The target is an HTH crp-type domain-containing protein from Limnohabitans.

Target sequence: MALEHILPVLFKNAPTDWRAAFCAAPPKTPAIRVTLVTLLTNGLVFQLAKEDQSQLQKICEPVQLVAGQVLCEPVQHGTPKVYFLDGACVALMVENQNNKLAVGLVGSEGMIGLGAVLGSRHENLRFRVQTSGTAWVSESADLALLLHQRPGMLWVISVHLWQLAEHVATMSASVQFDDIVTRLAYWLVLSADRAHTQRLHLTHEHLARMLGVRRVSITLAAGSLKEQGLIAYQRGALDILDLPGLRKIALPIRPESTV

Starting minibinder sequence: SNINEMTIDQAFLFTMHMIGIDLDKMSDEEKQAKTAEIYEALFEKGEPFDLTNDDGEVFRLELKEAEGTKIVKVTDKDGNLLFVHVVNPDN

In silico complex, binder last:
């Protein structure tokens, strides 16, 4: 969700070209980079009533998530964390001994860790950060209490849960019925859509883990997509050159709500 | 380039604009001096910095660390959070 679409909602005097309000003179501060983060950039949170947004803000803190990080693990004290994603994207992983498979990818449209909030445990479901970025974190117990106090929030969360179930069902069908080139195309489209960029920092080893195949299978499938002019690799990054073409190869991603 | 990413001085200017300070009434030298003052307070002295908008309303900037991440929080006089600037790890 683009910041320029959210700013007018947040602030009555937000400029449409806010970058033009900056100073032209060289800065006298160190060249530290920052990212503007607000809870309302999360698509789930945006759908909440304003008072619910305010109450949720009181229990959430911003956090930077790092690619490869595993989230929502059991804790010694307190409760597991829940995350409302912003810039970060998180893969939903099912694992056994030596095999791993992604069954979904969640970005700024949703949240993760809801099982603990609702009193459910998913010992075989892991949440692995694919794309580094920001999120809002809360204790599952704090969110559970808030949902009890404000049951209107459950409607929005239920819609998200249904959309997630649909997403997982689509992934399950893809694993069973699609060849690896199609599955790779689908994952790349998902990754681009969730990260809002066509430049992805995904290695063949990472993609093999997500798709539950050997690295050589990814190398061959990526080579096929590259030969078709759909992607390129350069300097540790994968560029999607033709996103519409890549979508045609992938299973239809459910970009719009239907069921 | 991410639309939400900026340098720390741009973030301070953005914050002043969003809370209702008219940046067009400030010279570039005044903007530079103000952003340097804010940086000194937050990053060098570890102290909060209060900004007053053109209507006399006071907003507070604070550098905090949350879950291993450094952030600049922007709150109103009642402590309501408006937004944050998350310090990127590769500064």
């Amino acid at each position: 969700m683009a910041l320029e679409h959210i700013l007018p909602v947040l602030f009555k005097n937000a400029p449409t070209d806010w970058r033009a309000a900056f100073c032209a003179a060289p800065p006298k501060t160190p060249a530290i980079r920052v990212t503007l983060v607000t809870l309302l950039t999360n698509g789930l949170v945006f759908q909440l009533a304003k008072e619910d947004q305010s109450q949720l803000q009181k229990i959430c803190e911003p956090v930077q998530l790092v690619a490869g990080q595993v989230l929502c693990e059991p804790v010694q004290h307190g409760t597991p964390k829940v995350y409302f994603l912003d810039g970060a994207c998180v893969a939903l992983m099912v694992e056994n001994q030596n095999n791993k498979l992604a069954v979904g990818l969640v970005g700024s449209e949703g949240m993760i860790g809801l099982g603990a909030v609702l009193g459910s445990r998913h010992e075989n479901l892991r949440f692995r950060v694919q794309t580094s970025g920001t999120a809002w974190v809360s204790e599952s117990a704090d969110l559970a209490l808030l949902l009890h106090q404000r049951p209107g929030m459950l409607w929005v969360i239920s819609v998200h849960l249904w959309q997630l179930a649909e997403h997982v069902a689509t992934m399950s069908a893809s694993v069973q019925f699609d060849d690896i080139v199609t599955r790779l195309a689908y994952w790349l489209v998902l990754s681009a859509d969730r990260a809002h960029t066509q430049r992805l920092h995904l290695t063949h080893e990472h993609l093999a883990r997500m798709l539950g195949v050997r690295r050589v299978s990814i190398t061959l499938a990526a080579g096929s997509l590259k030969e078709q002019g759909l992607i390129a690799y350069q300097r540790g990054a994968l560029d999607i050159l033709d996103l519409p073409g890549l979508r045609k190869i992938a299973l239809p991603i459910r970009p719009e709500s239907t069921v | 380039s991410n639309i939400n990413e900026m340098t720390i001085d741009q973030a301070f200017l953005f914050t002043m604009h969003m809370i209702g300070i008219d940046l067009d009434k400030m010279s570039d030298e005044e903007k530079q001096a103000k952003t340097a003052e804010i940086y000194e307070a937050l990053f060098e002295k570890g102290e909060p910095f209060d900004l007053t908008n053109d209507d006399g309303e006071v907003f507070r900037l604070e550098l905090k660390e949350a879950e291993g991440t450094k952030i600049v929080k922007v709150t109103d006089k009642d402590g309501n959070l408006l937004f944050v600037h998350v310090v990127n790890p590769d500064n």

Every structure and binding outcome described here comes from computational prediction, and none has been measured.

The first mutant is L81→V, in a binder loop where the leucine rests against the target's Q57 and W136. Compared with the starting design, the mutation is predicted to leave binding about the same. The shorter valine keeps the contact with Q57 but no longer reaches W136, which suggests that this touch on the tryptophan is worth little. The starting design stays in place.

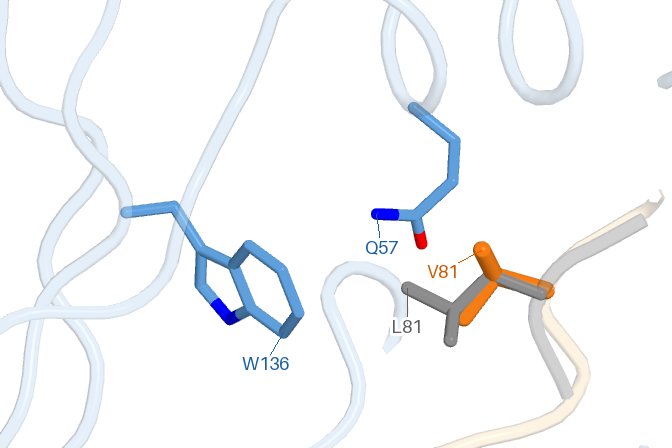
L81→V beside the target's Q57 and W136, with the old side chain in gray, the new one in orange and target residues in blue. Each close-up shows one of several predicted models, with close polar atoms joined by dashes; a bond that most other predictions lack is treated as absent in the text.

M6→G/T7→I changes two neighbors in the binder's first strand. M6 lies against the target's W18 and forms a backbone hydrogen bond with its V34, while T7 only grazes target residues I32, R33 and V34. As a result of the pair, a great deal of predicted affinity is lost. The mutant has no reliable modelled position on the target, so there are no new contacts to read. Glycine removes a hydrophobic side chain and makes a strand more flexible, which could undo the backbone pairing, though the isoleucine may share the blame. Neither mutation is kept.

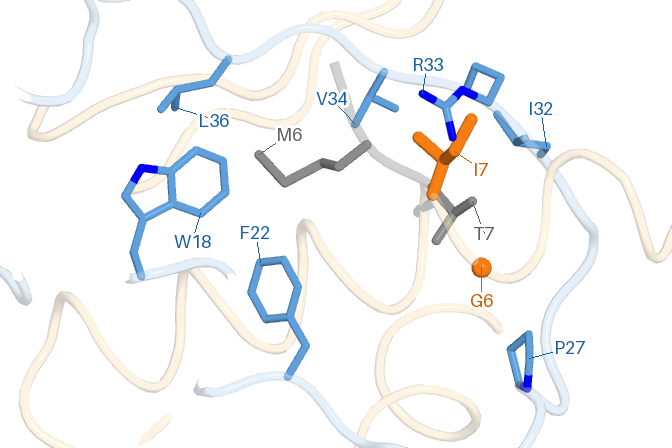
M6→G/T7→I laid onto the earlier design's pose, with target residues including W18, I32, R33 and V34.

D28→I/T35→Y sits in the binder's second helix, where D28 touches the target's C23 and T35 just brushes its T29. Set against the starting design, this mutant's computed binding is far weaker. Neither new side chain finds a lasting contact. The binder's Q32 also loses its hydrogen bond to the backbone of target P26 and its contact with target K28, although binder D9 and H17 pick up the target's P26 and A14. The bulkier residues may disturb how the helix meets this target loop, but their effects cannot be separated. Both are dropped.

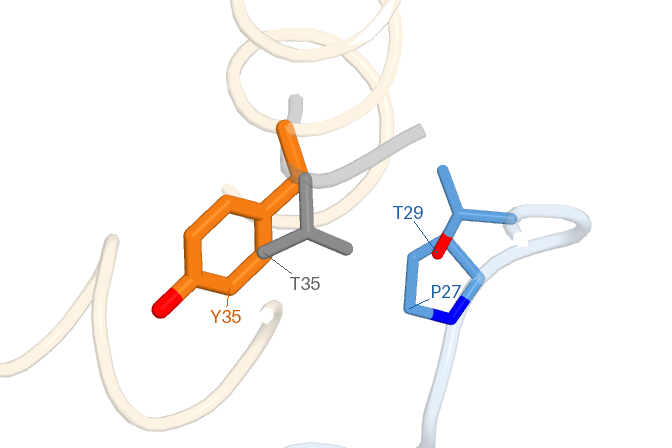
T35→Y, shown with the target's P27 and T29.

V84→A trims a residue in the binder's fifth strand. The valine pairs backbone to backbone with the target's V37, and its side chain presses on target V37, P62 and W136. On its own, this mutation is expected to give tighter binding than the starting design. Alanine keeps the backbone hydrogen bond and gives up the side-chain packing, so the contacts alone do not explain the gain. One possibility is that a smaller residue lets the paired strands settle together more comfortably. The mutant becomes the best design so far, and A84 is carried forward.

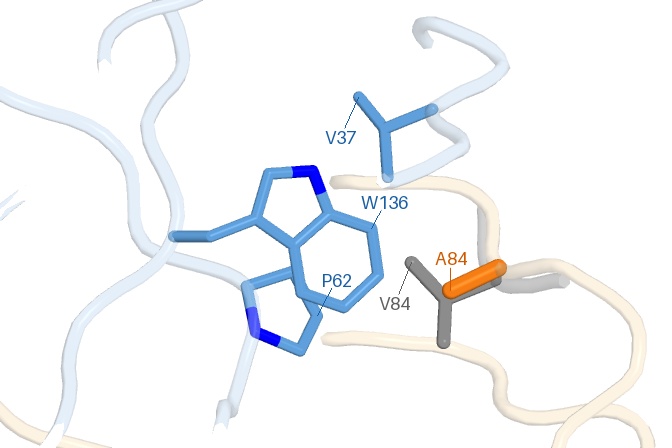
V84→A, with the target's V37, P62 and W136 around it.

T7→M/D9→N involves the binder's first strand and first helix. T7 has only glancing contact with the target's I32, R33 and V34, and D9 leans on the target's P27. Against the best design so far, the pair is predicted to make a much poorer binder. The methionine reaches target P27 and I32, the asparagine has no stable partner, and the whole binder shifts. New contacts form elsewhere, but binder N4 loses its backbone pairing with target L36, and binder M6 leaves target W18. The longer side chain may pull this segment out of place, although losing the charge at position 9 could matter too. The pair is discarded.

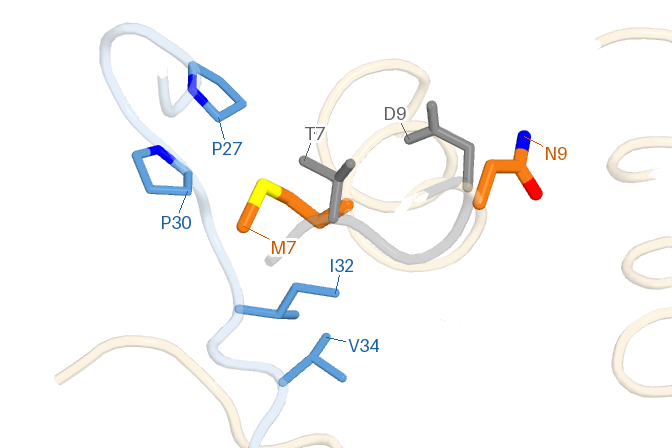
T7→M/D9→N near the target's P27, P30, I32 and V34, with the old binder laid onto the new pose.

L13→F/H85→Y changes the binder's first helix, where L13 meets the target's F22, and its fifth strand, where H85 lies over the target's V34 and L36. With these two mutations, predicted affinity rises. F13 touches the target's C23 as well as F22, while Y85 keeps the histidine's partners. Elsewhere, binder Q32 gains contact with target A25, and binder I3 loses contact with target E4. Larger aromatic side chains plausibly cover this hydrophobic surface more fully, though neither mutation can be credited alone. Both join A84 in the best design so far.

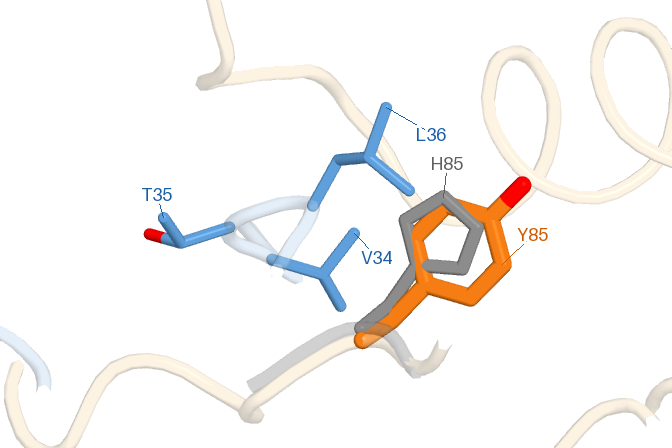
H85→Y alongside the target's V34, T35 and L36.

I3→P falls in the loop at the binder's N terminus, where the isoleucine sits against the target's R19. When this mutant is compared with the best design so far, their modelled binding is hard to tell apart. Proline stays by R19, now through a backbone hydrogen bond, so the isoleucine side chain seems to add little here. The mutation is not carried forward.

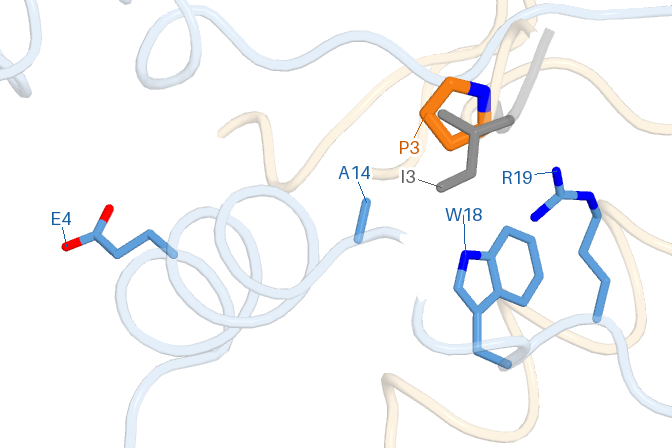
I3→P, shown with the target's E4, A14, W18 and R19.

I71→Y is in the binder's fourth strand, where the isoleucine touches the target's P62. Taken alone, this mutation is predicted to bind the target more tightly than the best design so far. The tyrosine lies against both P62 and E61 of the target and hydrogen bonds to the glutamate. Binder A66 and E67 gain contacts with target E61 and V63, respectively, while the salt bridge from binder K73 to E61 disappears. Tyrosine probably suits the spot because it offers a flat ring to the proline and a hydroxyl to the carboxylate, which together may outweigh the lost charge pair. Y71 is kept.

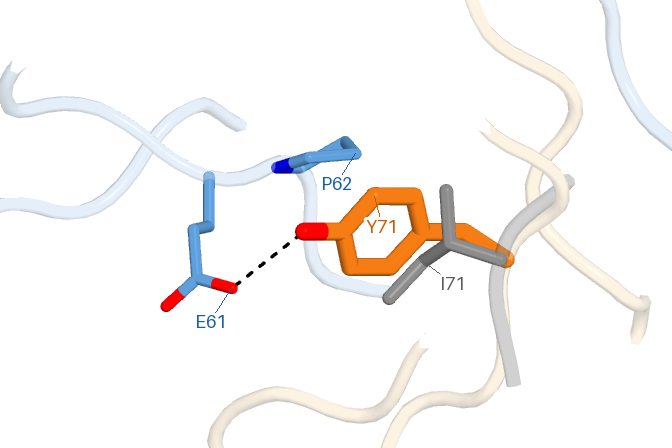
I71→Y next to the target's E61 and P62.

T69→S/N88→E alters two polar binder residues. T69, in the fourth strand, touches the target's V63 and hydrogen bonds to the backbone of its Q64. N88, in the C-terminal loop, pairs with the backbone of target R33, contacts R33 and V34, and hydrogen bonds to target T35. Relative to the best design so far, the pair is predicted to leave binding essentially unchanged. Serine does what threonine did. Glutamate holds on to R33 but lets go of V34 and T35, while binder M18 and V86 gain contacts with target L10 and Q64. The surviving backbone bonds may be what matters most, or the gains may offset the losses. Neither mutation is adopted.

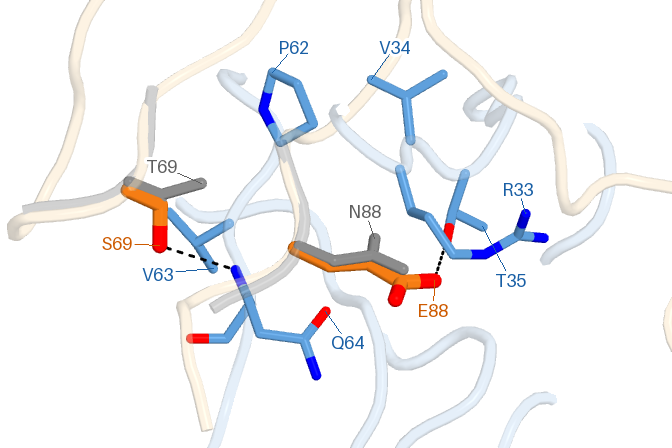
T69→S/N88→E, with the target's R33, V34, T35, P62, V63 and Q64.

I3→R returns to the binder's N-terminal loop, where I3 now makes a backbone hydrogen bond to the target's R19. As a result of the swap, computed affinity is neither gained nor lost to any clear degree. Arginine keeps that bond and adds a salt bridge to target E4, and binder F14 picks up target P15. Binder N4, however, loses its side-chain contacts with target L36. A salt bridge on a flexible end competes with water and may be too weak to do more than cover that cost. The isoleucine stays.

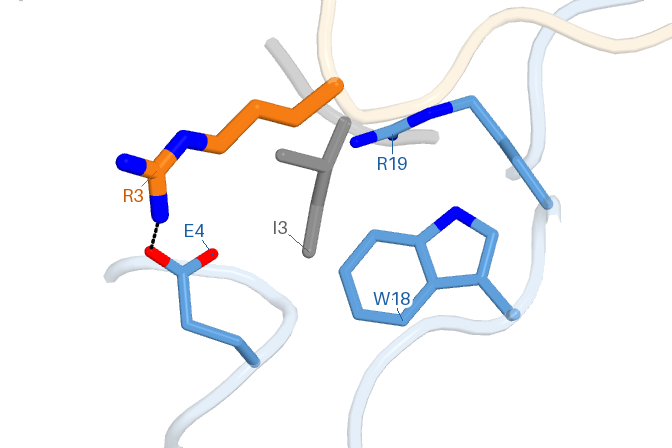
I3→R among the target's E4, W18 and R19.

I8→L is at the start of the binder's first helix, where the isoleucine nestles against the target's I32 and shares a backbone hydrogen bond with it. This single mutant is expected to bind about as tightly as the best design so far. Leucine preserves both interactions, although binder M6 loses target W18 and binder Y39 loses target I32. Either hydrophobic shape seems acceptable while the backbone bond holds. The design keeps I8.

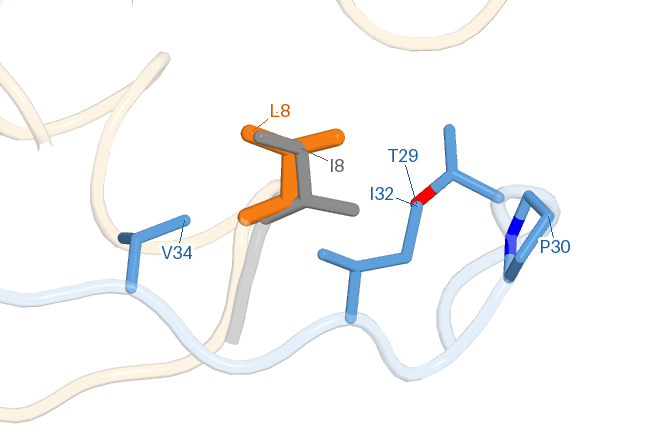
I8→L, shown with the target's T29, P30, I32 and V34.

N91→D changes the binder's C-terminal residue, which has no consistent contact with the target in the best design so far. Against that design, the mutation is predicted to make little difference to binding. The aspartate finds no steady partner either, and the only addition is a backbone hydrogen bond from binder N2 to target R19. The new charge probably just faces solvent, and it is not retained.

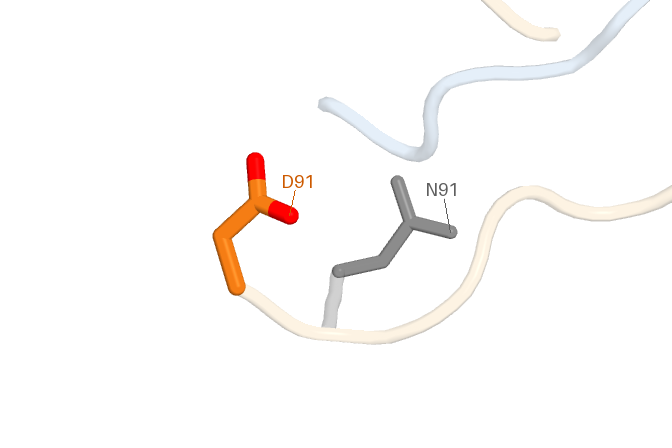
N91→D with the old binder laid onto the new pose and no target residue near enough to draw.

M18→L lies in the binder's first helix, where the methionine touches the target's F11 and N13. With this change, predicted affinity holds roughly level. Leucine stays on F11 and trades N13 for the target's A14, while binder F14 gains target P15. The site appears to accept either medium-sized hydrophobic side chain, and M18 remains.

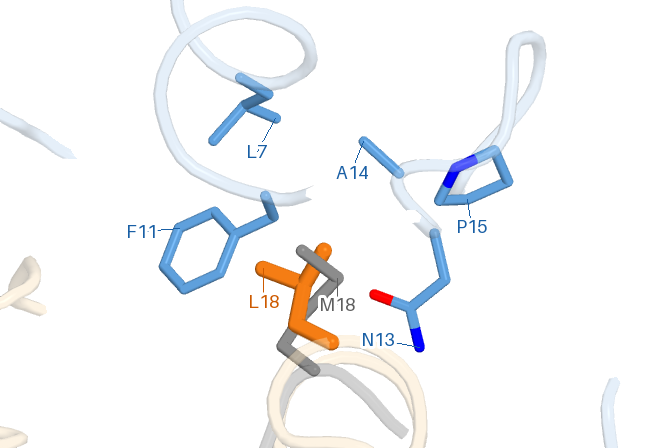
M18→L beside the target's L7, F11, N13, A14 and P15.

D28→K reverses a charge in the binder's second helix, where the aspartate contacts the target's C23 and hydrogen bonds to the backbone of its A24. Set beside the best design so far, the mutant shows much the same modelled binding. Lysine moves over to target P26. Binder F13 and K31 lose target C23, and K31 also loses its hydrogen bond to the backbone of target F22. In exchange, binder D9 hydrogen bonds to target T29 and binder F14 meets F22. These changes seem to cancel, and the mutation is left out. Since aspartate is evidently replaceable here, the large drop with D28→I/T35→Y more likely came from one or both of the residues introduced.

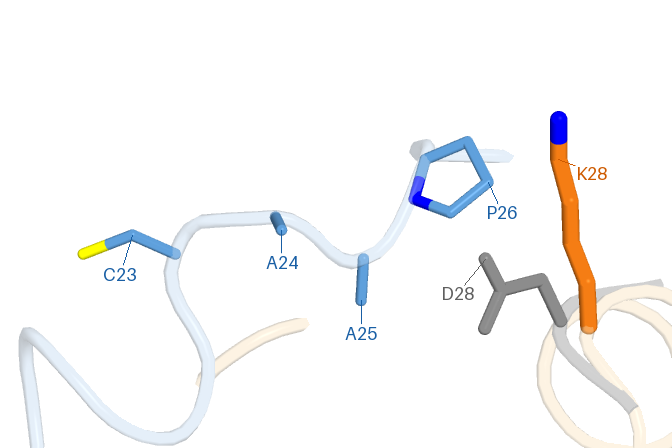
D28→K along the target's C23, A24, A25 and P26.

The best design overall carries L13→F/I71→Y/V84→A/H85→Y. It is predicted to bind far better than the starting design, and its interface is modelled with confidence.

Final sequence: SNINEMTIDQAFFFTMHMIGIDLDKMSDEEKQAKTAEIYEALFEKGEPFDLTNDDGEVFRLELKEAEGTKYVKVTDKDGNLLFAYVVNPDN

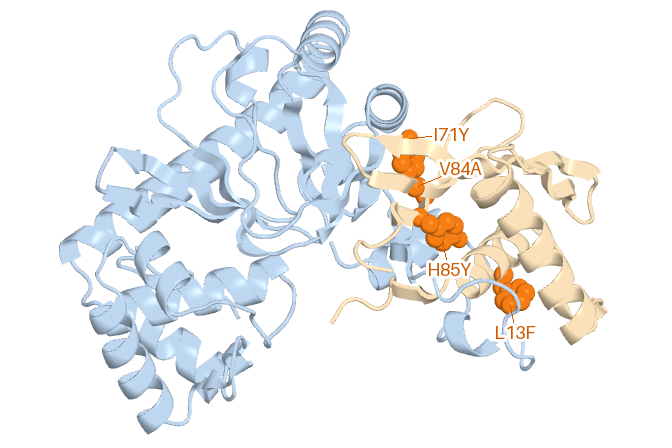
The whole final complex, with the target in pale blue, the binder in pale orange and the side chains that differ from the start as orange spheres.

The predictions favor a binder that pairs its backbone with the target's stretch from I32 to V37, using binder positions 4, 6 and 8 together with 84, 86 and 88. Around that pairing they favor a small side chain at binder position 84, and a tyrosine at 71 that can both cover target P62 and hydrogen bond to target E61. Aromatic residues at binder positions 13 and 85, tested only together, suit the hydrophobic patches at the target's F22 and C23 and at its V34 and L36.

Binder positions 8, 18 and 81 tolerate similar hydrophobic residues, while new charges at 3, 28, 88 and 91 bring no predicted benefit in the mutants tried. What the predictions argue against is disturbing the binder's first strand and its surroundings, as in M6→G/T7→I and T7→M/D9→N, or placing bulkier, more hydrophobic residues at 28 and 35 together, where the second helix meets the target's loop from C23 to T29.